# Fitting a nanobody to a DUF3892 protein

The surface this nanobody covers is a patch of strands and loops on a DUF3892 domain-containing protein from Alcaligenes. It includes a tryptophan in a loop, a group of hydrophobic and aromatic side chains on the strands, and a scattering of charged residues.

The target sequence: MAVSHHMPNDEGPNKNFMRWQMIEVAYVTKDMRRDPYERITHLGGAGWQRSQPDVVQQIEQGQEDYYILLDGIPAKLIVALSRFGAKYLKTELEVEEPHILLSLPSQAG

The starting nanobody, a VHH of 115 residues: QLQLVESGGGLVQAGGSMRLSCAASRNVRLDVVGWHRQAPGKQRELVAKIFGLSPNYADSVKGRFTISRDNTKNTVYLQMNSLKVEDTAVYYCAAVVFRENEEYWGQGTQVTVSS

This is the structural model for those sequences.
Amino acid sequence: MAVSHHMPNDEGPNKNFMRWQMIEVAYVTKDMRRDPYERITHLGGAGWQRSQPDVVQQIEQGQEDYYILLDGIPAKLIVALSRFGAKYLKTELEVEEPHILLSLPSQAG
Amino acid sequence: QLQLVESGGGLVQAGGSMRLSCAASRNVRLDVVGWHRQAPGKQRELVAKIFGLSPNYADSVKGRFTISRDNTKNTVYLQMNSLKVEDTAVYYCAAVVFRENEEYWGQGTQVTVSS
């Protein structure tokens, strides 16, 4: 039998395991003068916007996890290293260049 | 409301295998679904989660446990192999509902690993 929602100040894992909750990215801001690995400057969603380096840091430190919706299917964001040594974000579906992330709107729609 | 019901727990010898099931009252393909465990006197810990295509595992179970989801049956599984006495715990299925950040929990199923 399932338990109804309860977010207590008790011993529940929601406080101790906040990193299993996911943040939806709805848009990315882009500097089209940059190559694809560095083109995304910020990521954002409902009520938030963060620079790509900040999101990278949050993922690497296990503080937050992020995803997008691709045709109704969630795809997790991961940190990758470009062939030039720069850290960047891509989805788990892309081999190297973040084409799917770059296809997001440039601002909240 | 989302309801979660665990099954499959019981007694198993060390080195053995066991599969837990978590039946959801509706499709959970968009949600984060995870297995947590709590041993006597210990803090509850996340051992595995599945979201989208990628599962994640706690280091203590990596390589031994596999989480999977069957969206046609609204069921999430935890396959536990090479079980150890320290895996003895109550195992809870839990989910974070898409875009709501609300957590829903099952009542738990006991797994006891004997030496």

Every structure and outcome here is computed, so "better" and "worse" describe predictions and not measured affinities. Each design makes one edit to the working design, meaning the best one so far. Residues are numbered sequentially along each chain, without an antibody numbering scheme. The edits are always in the binder, either in its variable loops (CDR1 to CDR3) or in the positions that flank them.

## 1. L30->T

With L30->T, is the binder predicted to become less sticky toward the target? No, it is about equally sticky. In CDR1, L30 rests against the target's P74. The smaller, more polar threonine only grazes that proline, and the binder's V96 loses touch with the target's Q21. Neither contact seems to matter much, and the working design keeps its leucine.

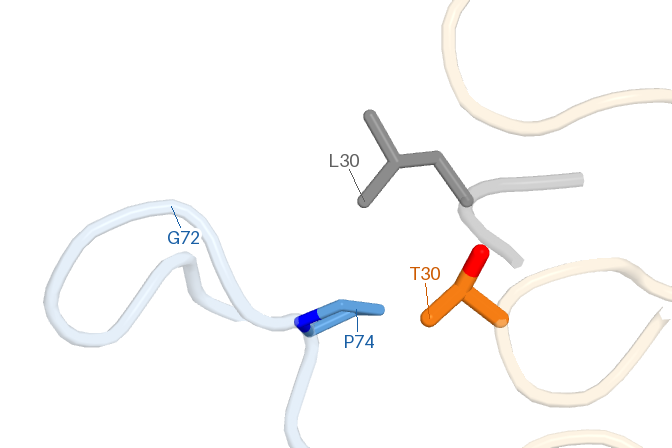
L30->T beside the target's G72 and P74, with the old side chain in gray, the new one in orange and target residues in blue. Here and below, any dashes link polar atoms that lie close in one sampled model; the text follows the consensus of the predictions, so the two can differ.

## 2. F51->L

What does F51->L do to predicted affinity? It reduces it. The ring of F51, in CDR2, lies against the target's M22, Y67 and P74, whereas the leucine variant cannot be placed reliably on the target. Leucine is also hydrophobic, so this patch probably needs the breadth and flatness of a ring. F51 stays.

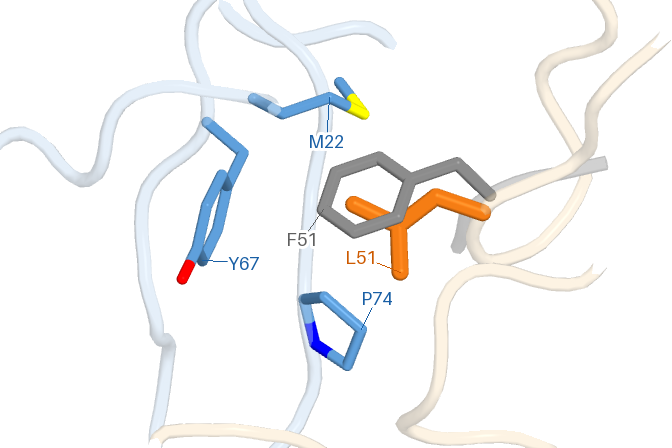
F51->L with the target's M22, Y67 and P74.

## 3. E102->H

Does E102->H outperform the working design in modelled binding? No, they perform alike. This CDR3 glutamate only brushes the target's H5, and histidine finds no lasting partner. There seems to be little to gain or lose, and the edit is not kept.

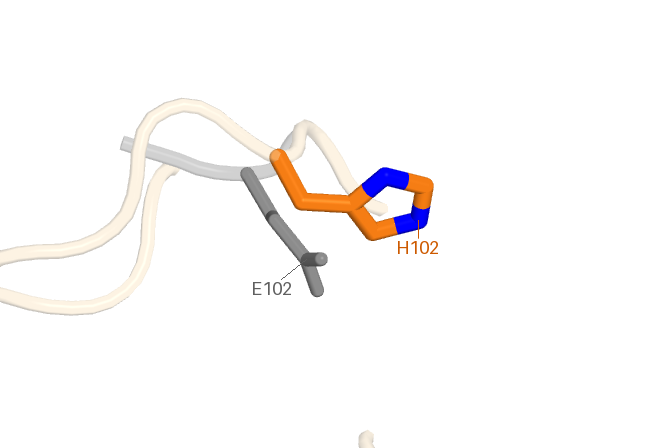
E102->H, with the old binder laid onto the new pose and no target residue close enough to draw.

## 4. F98->E

Would F98->E be expected to raise or lower binding? Lower it, and by a lot. In CDR3, F98 nestles against the target's Y67 and L69. With glutamate there, no convincing bound arrangement emerges. A carboxylate is costly to pull out of water and is probably a poor substitute for a ring on this nonpolar surface. F98 stays.

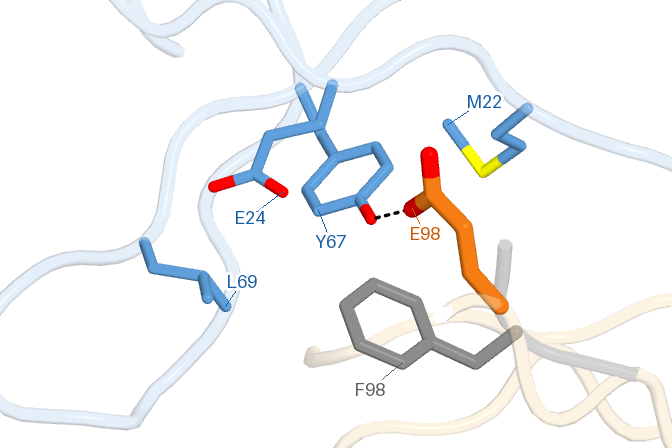
F98->E with the target's M22, E24, Y67 and L69.

## 5. R99->G

Does R99->G enhance predicted binding? No, binding is essentially unaltered. R99 in CDR3 forms a salt bridge with the target's E24. Glycine gives that up, and the contact between the binder's V96 and the target's Q21 goes too. Salt bridges open to water often contribute little, which may be the case here. The edit is set aside.

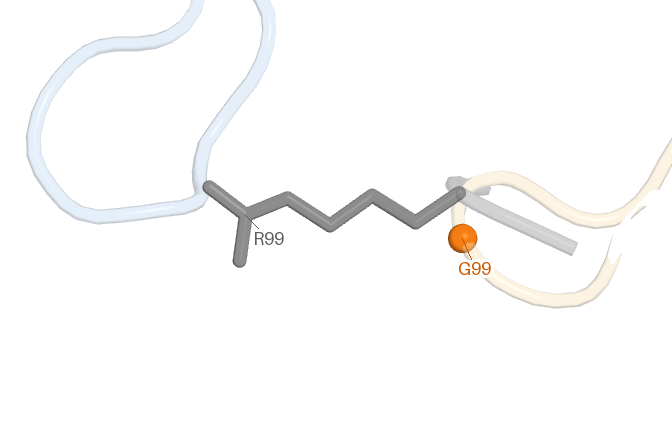
R99->G, with the old binder laid onto the new pose and no target residue within drawing range.

## 6. R99->H

With R99->H, does the modelled binder become less sticky? No, it is about as sticky as before. Histidine makes no stable contact in place of the bridge to the target's E24. The pose shifts, and the binder's V96 again parts from the target's Q21. R99 stays, although two quite different replacements now suggest that its bridge is dispensable.

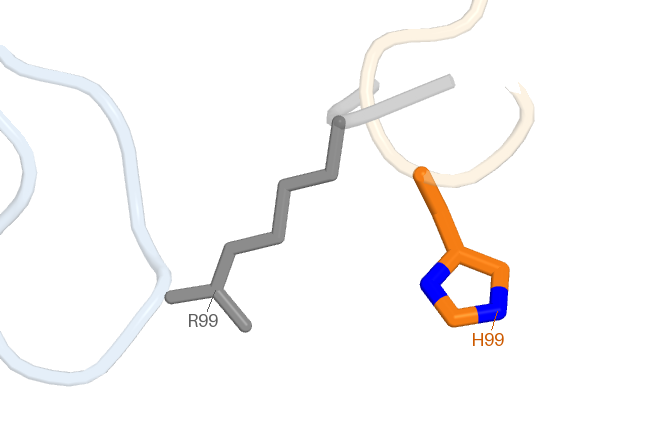
R99->H, with the old binder overlaid on the new pose and no target residue near enough to show.

## 7. K49->V

What does K49->V do to computed affinity? It reduces it sharply. K49 in CDR2 lies along the target's W20, hydrogen bonds to the backbone of its R19 and forms a salt bridge with its D65. The valine variant has no dependable pose. Lysine's long hydrocarbon stem and charged tip plausibly suit this mixed site, and valine has neither the reach nor the charge. K49 stays.

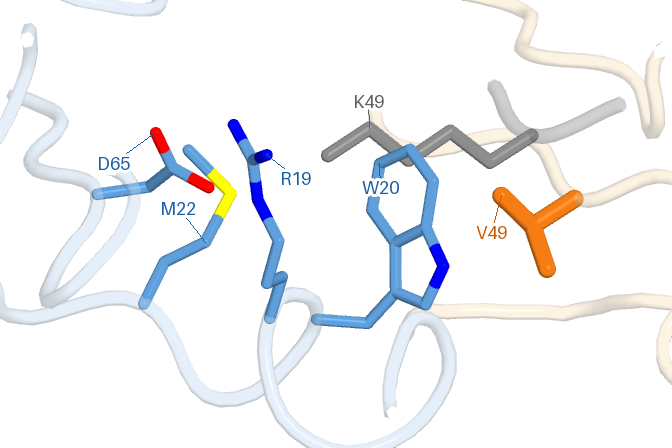
K49->V with the target's R19, W20, M22 and D65.

## 8. Y104->T

Is Y104->T predicted to outperform the working design? No, the two perform about the same. Y104, at the end of CDR3, leans on the target's H5, while threonine makes no consistent contact. The ring appears to add little in this pose, and the working design is unchanged.

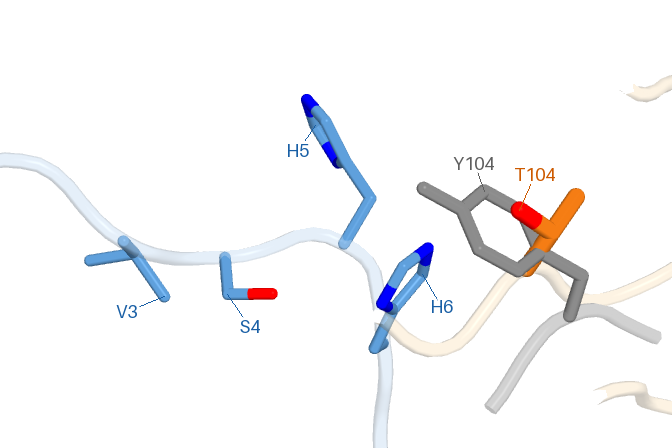
Y104->T with the target's V3, S4, H5 and H6.

## 9. E103->Y

Relative to the working design, would E103->Y be expected to raise or lower binding? Raise it, most likely. In CDR3, E103 touches the target's W20, while tyrosine spreads across the target's F17, R19 and W20. An aromatic ring can lie against both other rings and arginine, which may explain the gain.

The pose also shifts. The binder's Q43 meets the target's N16, and its F51 meets the target's D65. Its K49 moves a hydrogen bond from the target's backbone at R19 to that at G62, and its V96 leaves the target's Q21. E103->Y joins the working design.

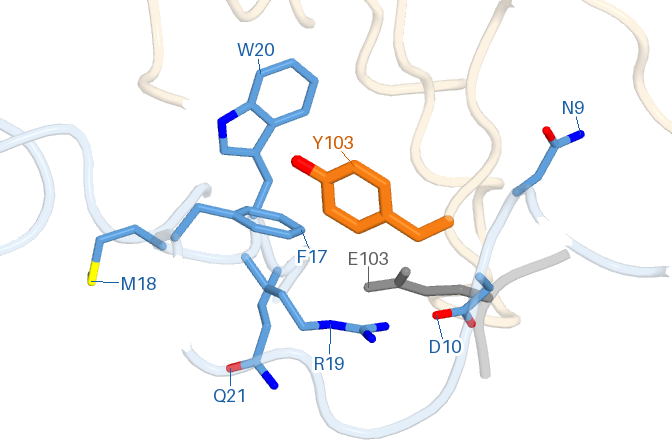
E103->Y among target residues including F17, M18, R19 and W20.

## 10. L53->G

Does L53->G enhance modelled binding? No, it leaves binding much as it was. L53 in CDR2 sits against the target's E92 and hydrogen bonds to it through the backbone. Glycine loses the packing but keeps the bond, suggesting that the side chain is optional. The edit is not carried forward.

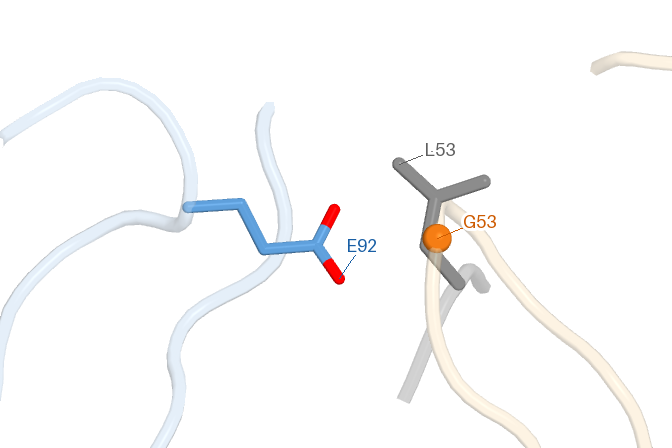
L53->G beside the target's E92.

## 11. Y104->G

With Y104->G, is the binder expected to become less sticky? Yes, far less sticky. In the current pose Y104 has no persistent target contact, yet the glycine variant cannot be positioned with confidence. The contacts don't explain this. Threonine was tolerated, so glycine may make the base of CDR3 too flexible, although that comparison predates E103->Y. Y104 stays.

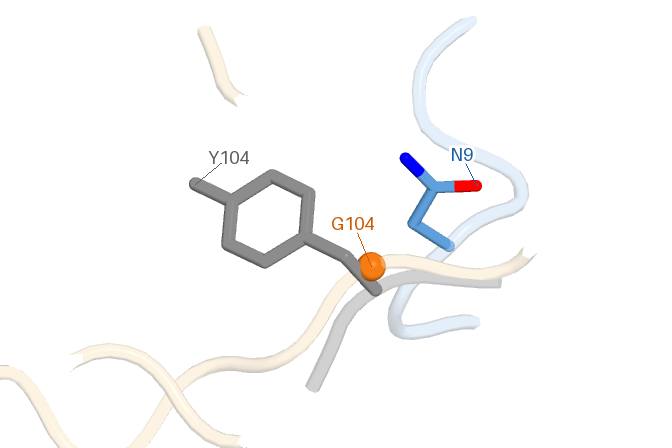
Y104->G, with the variant laid onto the earlier design's pose, near the target's N9.

## 12. N56->T

What does N56->T do to predicted affinity? It raises it. N56 in CDR2 hydrogen bonds to the target's K76, whereas threonine only skims that lysine and the target's G62.

The new contacts lie elsewhere, along the target's N-terminal stretch. The binder's E102 hydrogen bonds to the target's H6, its W105 settles against the target's H5, and its Q107 bonds to the backbone of the target's V3. Threonine may let the nanobody seat itself better, though the local contacts don't show why. N56->T is carried forward with E103->Y.

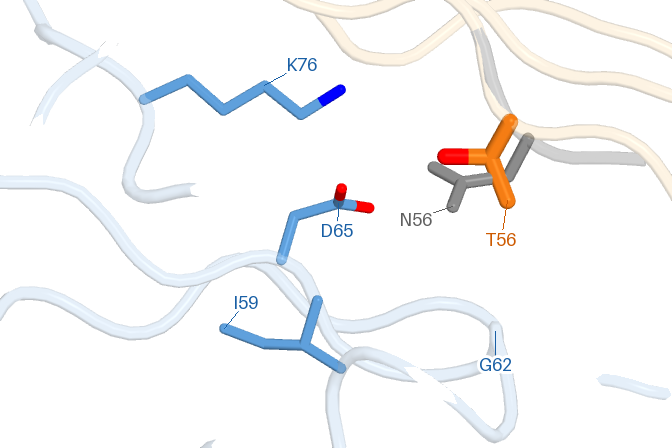
N56->T with the target's I59, G62, D65 and K76.

## 13. A94->R

Does A94->R outperform the working design in computed binding? No, it underperforms badly. A94, at the start of CDR3, sits against the target's W20. Arginine keeps that contact and adds a hydrogen bond to the backbone of the target's M18, but the pose moves.

The binder's R99 and W105 gain contacts with the target's E24 and M18, respectively, while its L30, V32 and K49 lose theirs with the target's I73, D65 and G62. The bulky, charged side chain probably disturbs the fit by more than the new contacts repay. A94 stays.

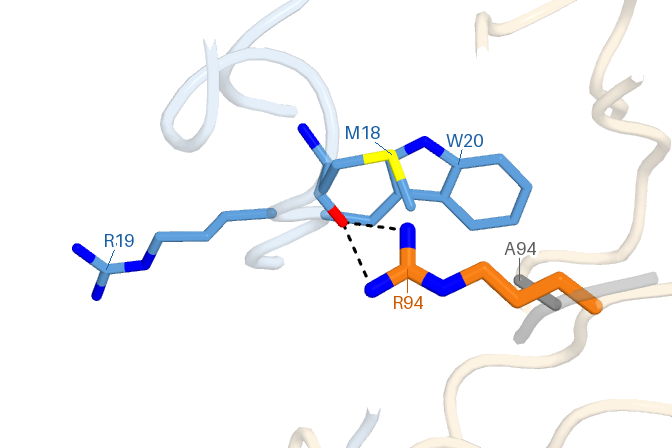
A94->R with the target's M18, R19 and W20.

## 14. Y103->D

Would Y103->D be expected to raise or lower binding? Lower it, by a wide margin. By now Y103 lies against the target's R19 and W20, pairs backbone to backbone with its M7 and hydrogen bonds to the backbone of its M18. Aspartate makes only glancing contact with the target's F17 and M18.

The binder's V32, K49 and V96 also lose their respective contacts with the target's D65, G62 and M22. Both acids tried here trail tyrosine, which points to a preference for a large, neutral ring. Y103 stays.

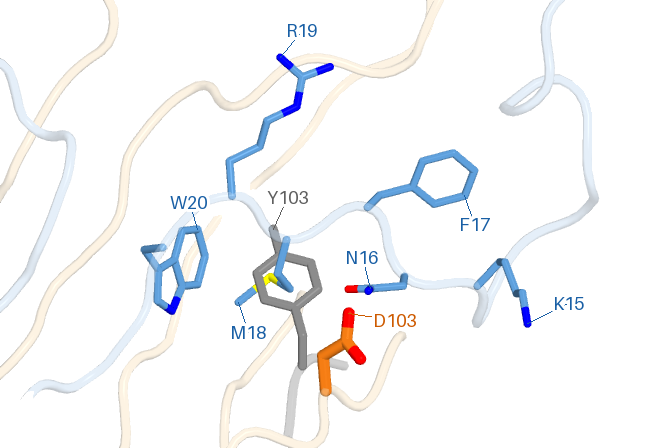
Y103->D beside the target's loop from K15 to W20.

## 15. K49->T

Is K49->T predicted to enhance binding? No, it greatly reduces binding. K49 now lines the target's W20, bonds to the backbone of its G62 and pairs with its D65. Threonine leaves the binder without a well-defined pose. As with valine, lost length and charge are the likely cause, and a hydroxyl does not appear to compensate. K49 stays.

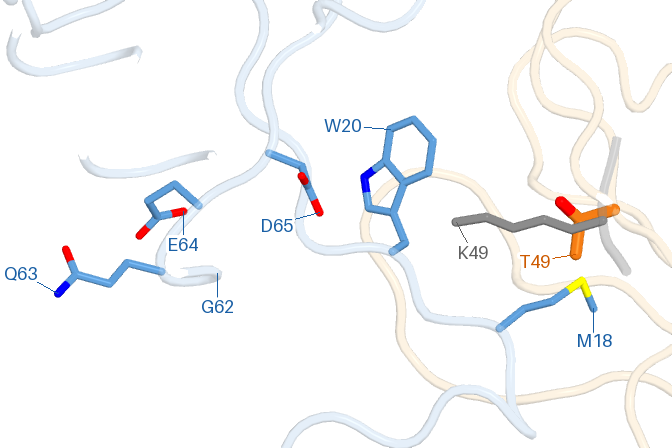
K49->T among target residues including W20, G62 and D65.

## 16. F98->N

With F98->N, does the modelled binder become less sticky? Yes, much less. F98 now covers the target's M22, Y67, L69 and P74, and with asparagine the binder's placement becomes uncertain. A neutral polar residue fares poorly just as glutamate did, so the shared problem is probably the missing hydrophobic ring. F98 stays.

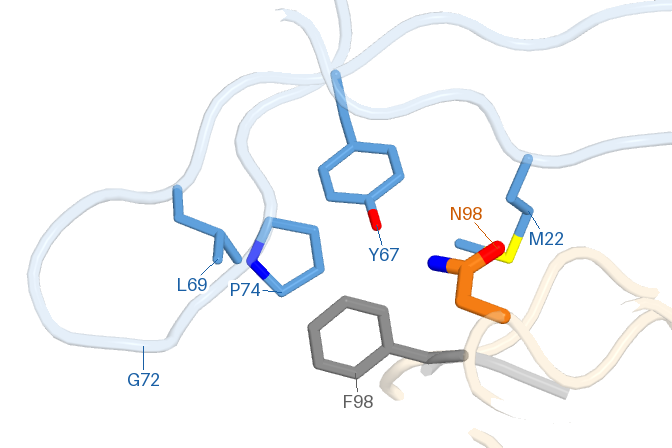
F98->N, with the variant laid onto the earlier design's pose, beside the target's M22, Y67, L69, G72 and P74.

## 17. V32->S

What does V32->S do to computed affinity? It raises it. In CDR1, V32 presses against the target's W20, M22 and D65. Serine still touches the tryptophan and methionine, and it hydrogen bonds to both the tryptophan and the aspartate. The binder's K49 also gains packing with the target's G62 and D65, and its V96 regains the target's Q21. A small hydroxyl probably satisfies polar groups that valine could only cover. V32->S is kept.

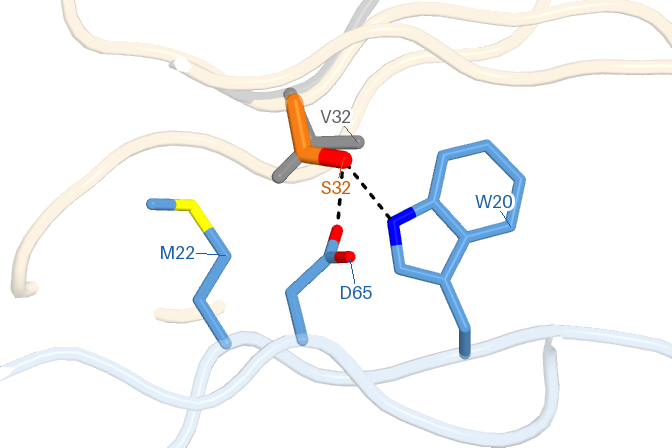
V32->S with the target's W20, M22 and D65.

## What this target wants from a binder

The best design overall combines V32->S, N56->T and E103->Y. It is predicted to bind far better than the starting nanobody, with a confidently modelled interface.

Its sequence: QLQLVESGGGLVQAGGSMRLSCAASRNVRLDSVGWHRQAPGKQRELVAKIFGLSPTYADSVKGRFTISRDNTKNTVYLQMNSLKVEDTAVYYCAAVVFRENEYYWGQGTQVTVSS

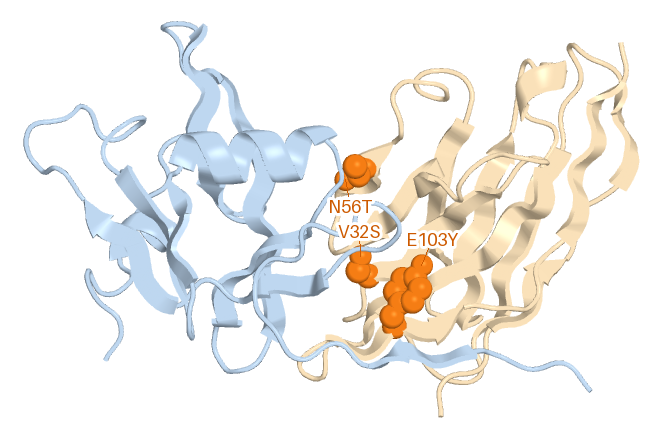
The whole final complex, with the target in pale blue, the binder in pale orange and the side chains that differ from the start as orange spheres.

The predictions favor a binder that closely surrounds the target's W20 and gives its D65 polar partners. On the nanobody, that means a long, positive lysine at 49, a small hydrogen-bonding serine at 32, an aromatic tyrosine at 103 and a compact alanine at 94. They also favor phenylalanines at binder positions 51 and 98, covering the target's patch of M22, Y67, L69 and P74. Threonine is preferred to asparagine at 56, perhaps because it helps the binder reach the target's N-terminal stretch.

Binder positions 30, 53, 99 and 102 tolerate the replacements tried, with no clear gain. The predictions warn against shortening and neutralizing K49, removing the rings at 51, 98 or 103, crowding 94 with arginine, and putting glycine at 104.